User: Which surface of the target does this nanobody cover?

The target, a DUF924 family protein from Thioclava: MEQIANITGFWCAQMGPERWFGEDGDLDEEMRRRFARLWRKARVGTLDGWLESAQGAWALIILLDQMPRHMFRAAPEAWAAEAQALDMAHVATARGYDLQVAGPLRQFFYFPYIHAEDPVAQAHGVALFRDRMPEGSVLDARLRQAVIARFGRFPWRNEIIGRRSTEEEARFLWNGGHALLRQGEEMSITLPAATISREDQF

The starting nanobody: EVQLVESGGGQVETGGSLRLSCQASGSGFSEYWMAWFRQRPGKEREFVATITPDGSTTTYGSSVKGRFTISRDNAKSTVYLQMNSLKPEDTAVYYCYAFKDLVESWGQGTQVTVSS

Reply: It covers the face of the target's first helix, from Thr8 to Gln14, the following loop, and a neighbouring patch of Gln55, Trp58 and Leu105. Numbering is sequential along each chain, not by an antibody scheme. All structures and outcomes here are computed, not measured, with each effect judged by comparing predicted interfaces.

User: What does T59S+Y97G+F99I do to the binder?

Reply: This mutant is a poorer predicted binder, with no reliable pose. Originally, Thr59 in CDR2 touches target Gln14, while Tyr97 and Phe99 in CDR3 cover the helix around target Cys12, whose backbone Tyr97 hydrogen-bonds. Removing the tyrosine side chain may leave a hole, but the mutations' effects cannot be separated. The starting design remains the baseline.

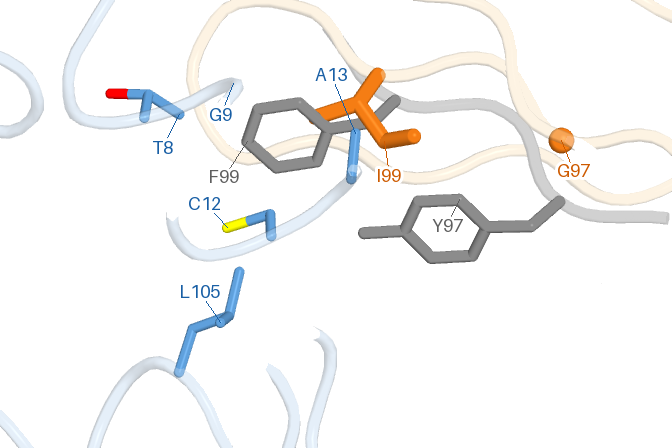
F99I and Y97G near target Thr8, Cys12 and Ala13, with old side chains gray, new ones orange and target residues blue. These views use one predicted model apiece and draw its polar contacts as dashes; some don't hold up in repeat predictions, and the text doesn't count them.

User: And F99I+K100E+D101N, in CDR3?

Reply: The modelled interface improves greatly. Ile99 keeps target Thr8 and Cys12 but releases Gly9. Asn101 rests against target Gln55, which aspartate only grazed, while position 100 makes no lasting contact either way.

Elsewhere, Trp33 gains a hydrogen bond to the target's Ala5 backbone, and Ala35 and Phe37 reach target Ala13, although Leu102 leaves target Thr8. The smaller isoleucine and neutral amide may let the binder settle better, but credit belongs to the set, which becomes the baseline.

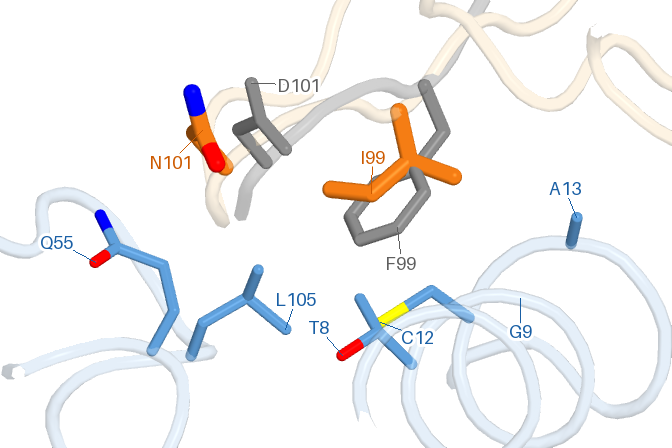
F99I and D101N with target Thr8, Cys12 and Gln55.

User: What about M34S, in CDR1?

Reply: It is predicted to bind more tightly and is carried forward. Neither methionine nor serine consistently touches the target, so contacts do not explain the gain.

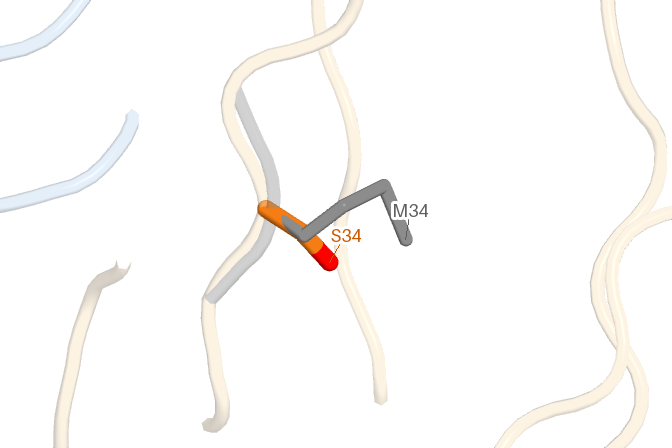
M34S, with no target residue close enough to draw.

User: How does F29A+T52R+P53Y fare?

Reply: It is predicted to stabilize the complex. In CDR2, Thr52 has no stable contact, whereas the long, positive Arg52 forms a salt bridge with target Glu2. Positions 29 in CDR1 and 53 in CDR2 stay off the target.

Framework Glu44 also pairs with target Arg19, Tyr32 meets target Ala5, and Phe47 meets target Ala13. In exchange, Trp33 loses target Ala13 and Thr59 loses target Gln14. The salt bridges plausibly help, though no mutation is isolated. All three join the baseline.

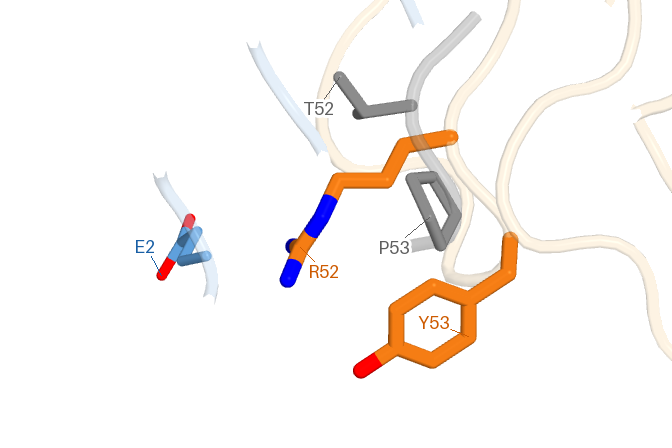
T52R and P53Y with target Glu2.

User: What happens with L102V, in CDR3?

Reply: The modelled interface deteriorates sharply. Leu102 sits against target Gln55, Trp58, Val101 and Leu105, a largely hydrophobic patch. Valine, one carbon shorter, no longer reaches Leu105, and the pose shifts. Thr50 gains target Ala13, but the Tyr32 contact, the Glu44 salt bridge and a hydrogen bond from Asn101's backbone to target Gln55 disappear. Leucine's fit seems to position the whole binder, and it stays.

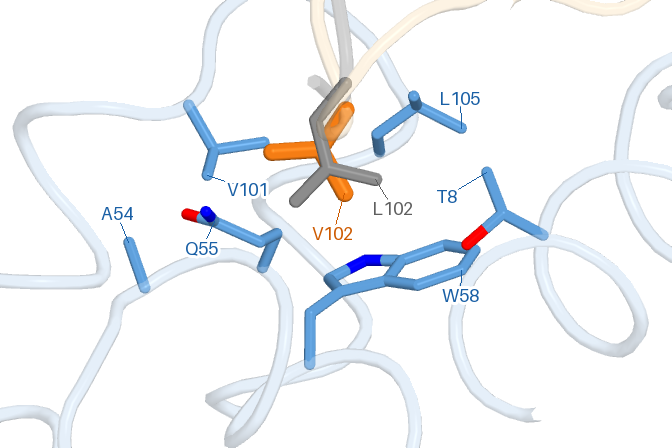
L102V among target Gln55, Trp58, Val101 and Leu105.

User: And Y32I+W33L+E104F?

Reply: This is a much poorer predicted binder, with no dependable pose, so the baseline holds. Both CDR1 aromatics normally meet target Ala5, and leucine cannot supply the hydrogen bond that Trp33's ring nitrogen can. Phenylalanine also adds bulk where Glu104 in CDR3 touches target Leu105. Any of these could matter.

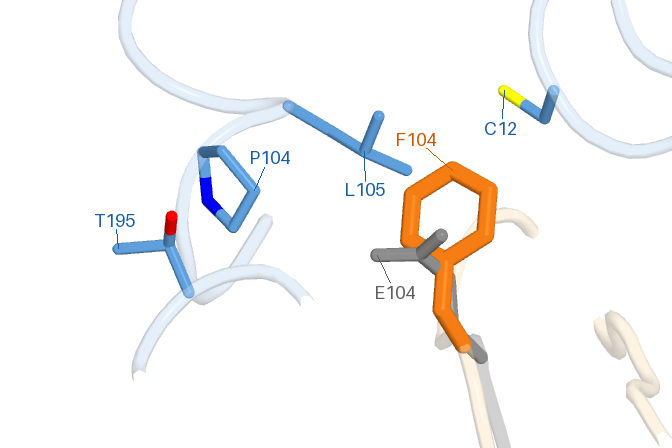
E104F overlaid on the baseline pose, near target Pro104 and Leu105.

User: What does W33D+S34M+N101D give?

Reply: It is predicted to destabilize the complex severely and is dropped. The model cannot place it with confidence. Two mutations reverse earlier changes, including the asparagine against target Gln55. The other puts a small charged group where tryptophan covers target Gly9, probably a poor match for that exposed stretch of helix.

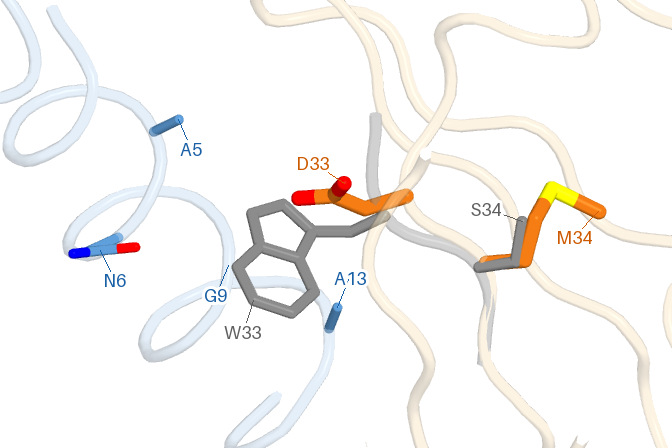
W33D and S34M overlaid on the baseline pose, near target Ala5 and Gly9.

User: What about E104R alone?

Reply: Predicted binding is far weaker, with no trustworthy pose. Glu104 lies against target Leu105 without a salt bridge, so no broken ion pair explains this. Arginine's length or opposite charge may be unsuitable. Glutamate stays.

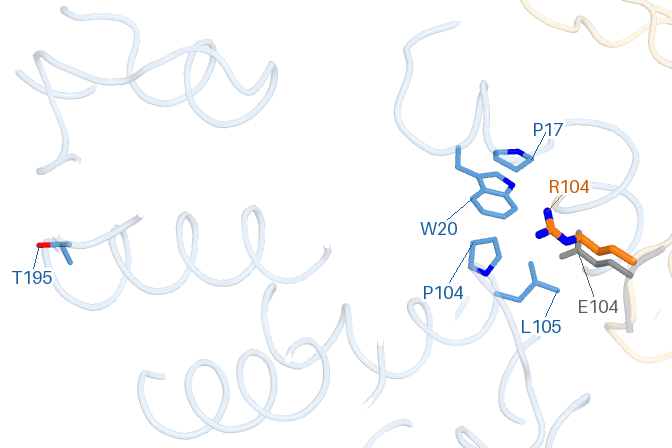
E104R near target Pro104 and Leu105.

User: And Y32N+Y97F+L102Q?

Reply: The modelled interface deteriorates greatly, leaving the pose uncertain and the baseline unchanged. The mutant removes the ring on target Ala5, drops the hydroxyl from the tyrosine over target Cys12 and Ala13, and puts a polar amide beside target Trp58. Burying that amide could be costly, but it is not tested alone.

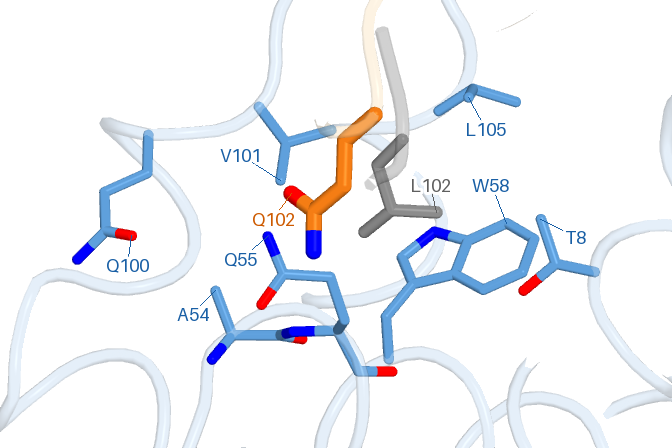
L102Q overlaid on the baseline pose, near target Gln55, Trp58 and Leu105.

User: How does R52H+L102Y+E104V compare?

Reply: It is predicted to bind much more weakly and is set aside. No clear pose emerges, but histidine probably cannot sustain the salt bridge to target Glu2, and tyrosine may crowd leucine's site. Valine also shortens the side chain facing target Leu105.

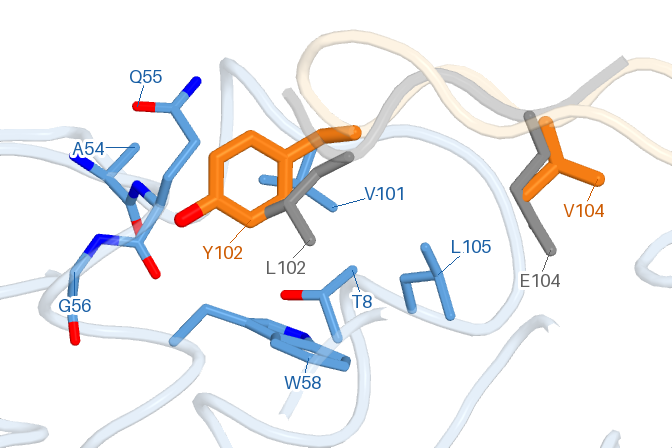
L102Y and E104V overlaid on the baseline pose, near target Trp58 and Leu105.

User: What about A35S+Y97F+L102G?

Reply: This mutant is a far poorer predicted binder, without a convincing pose. Serine adds polarity in CDR1 against target Ala13, and glycine presumably empties leucine's site. With those alongside, the value of Tyr97's hydroxyl remains unknown. The baseline stands.

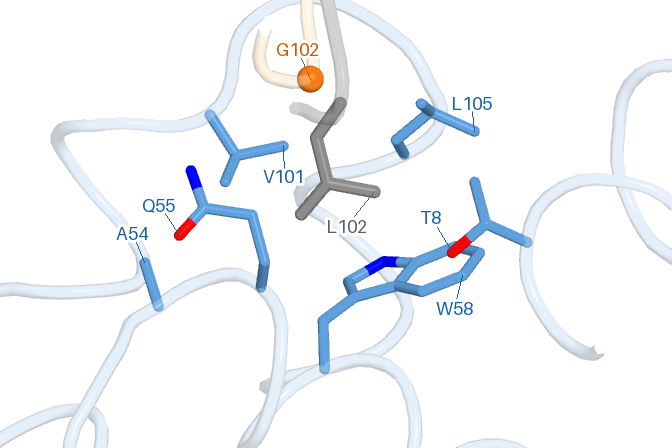
L102G overlaid on the baseline pose, near target Trp58, Val101 and Leu105.

User: And I99L+N101Y+L102P?

Reply: Together they are predicted to destabilize the complex greatly, and none is kept. The pose is unresolved. Leucine alters the branching against target Thr8 and Cys12, tyrosine adds bulk at target Gln55, and proline may distort CDR3 beside Asn101's backbone hydrogen bond.

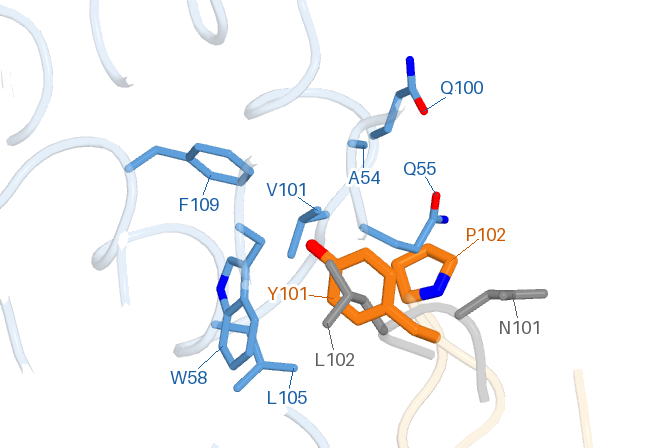
N101Y and L102P overlaid on the baseline pose, near target Gln55 and Trp58.

User: What does Y97K do?

Reply: The modelled interface deteriorates heavily, with no credible pose. Tyr97 lays a broad ring over target Cys12 and Ala13, small residues offering lysine no countercharge. Tyrosine's shape and neutrality appear to suit that surface, so it stays.

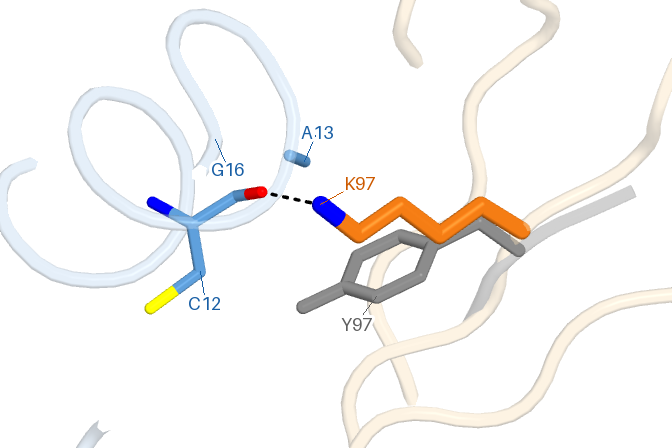
Y97K near target Cys12, Ala13 and Gly16.

User: How about R52Y+Y97I+L102W?

Reply: It is predicted to bind far more weakly, so the baseline remains. The model settles on no pose. The charge facing target Glu2 and the ring over target Cys12 both go, and tryptophan may be too large for leucine's site. Hydrophobicity alone seems insufficient.

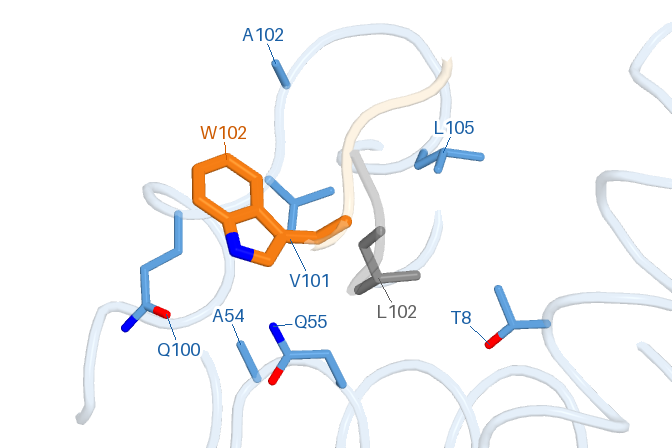
L102W overlaid on the baseline pose, near target Gln55, Val101 and Leu105.

User: And Y32F+W33Q+Y97V?

Reply: This is a much poorer predicted binder and is not retained. Its placement is unreliable. Phenylalanine keeps a ring for target Ala5, but glutamine and valine remove those covering target Gly9 and Cys12, probably leaving the helix poorly covered.

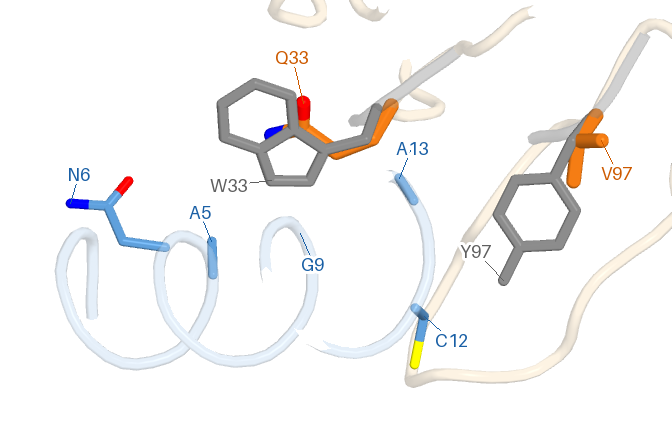
W33Q and Y97V overlaid on the baseline pose, near target Gly9, Cys12 and Ala13.

User: What about Y32P?

Reply: It is predicted to destabilize the complex markedly. Tyr32 rests on target Ala5, which proline only brushes. Lost packing could be responsible, as could a constrained backbone next to Trp33. Tyrosine stays.

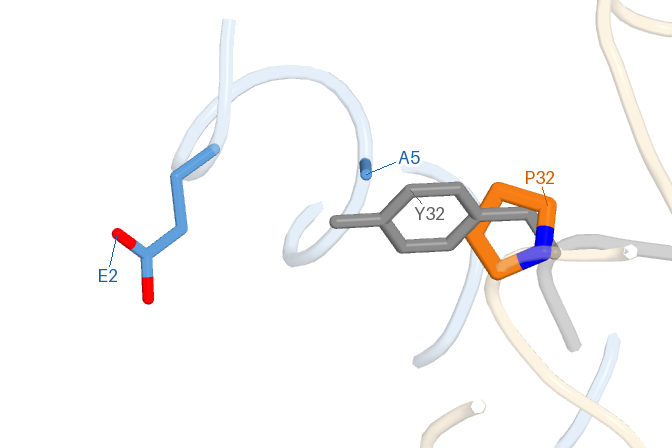
Y32P with target Glu2 and Ala5.

User: Which design comes out best, and what does this target want?

Reply: The best carries F29A+M34S+T52R+P53Y+F99I+K100E+D101N. It is a far better predicted binder than the start, with a confidently modelled interface.

Its sequence: EVQLVESGGGQVETGGSLRLSCQASGSGASEYWSAWFRQRPGKEREFVATIRYDGSTTTYGSSVKGRFTISRDNAKSTVYLQMNSLKPEDTAVYYCYAIENLVESWGQGTQVTVSS

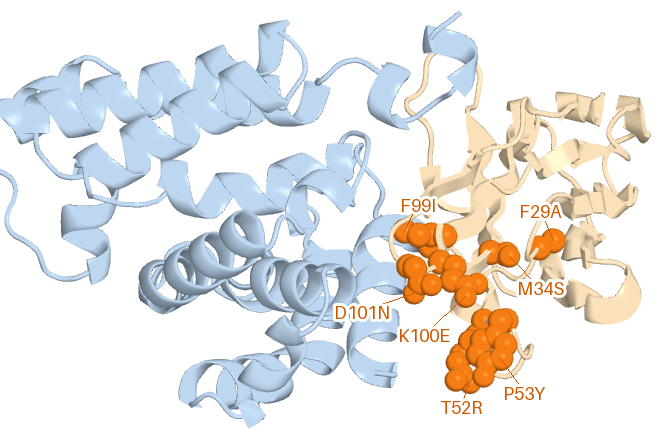
The final complex, with the target pale blue, the binder pale orange and side chains that differ from the start as orange spheres.

The predictions favor aromatic cover for the small residues of the target's first helix: binder Tyr32 on Ala5, Trp33 on Gly9 with a hydrogen bond to Ala5's backbone, and Tyr97 on Cys12 and Ala13. Binder Ala35, Phe37, Phe47 and Ile99 complete that packing. Next door, they favor Leu102 against target Trp58, Val101 and Leu105, neutral Asn101 at target Gln55, and Glu104 beside target Leu105. At the edges, binder Arg52, Glu44 and Arg45 supply opposite charges for target Glu2, Arg19 and Glu18, respectively.

The clearest things to avoid, each shown by a single mutation, are valine at binder position 102, lysine at 97, arginine at 104 and proline at 32. Serine is favored over methionine at 34, while the case for Trp33, Arg52, Ile99 and Asn101 rests on contacts and combined mutations.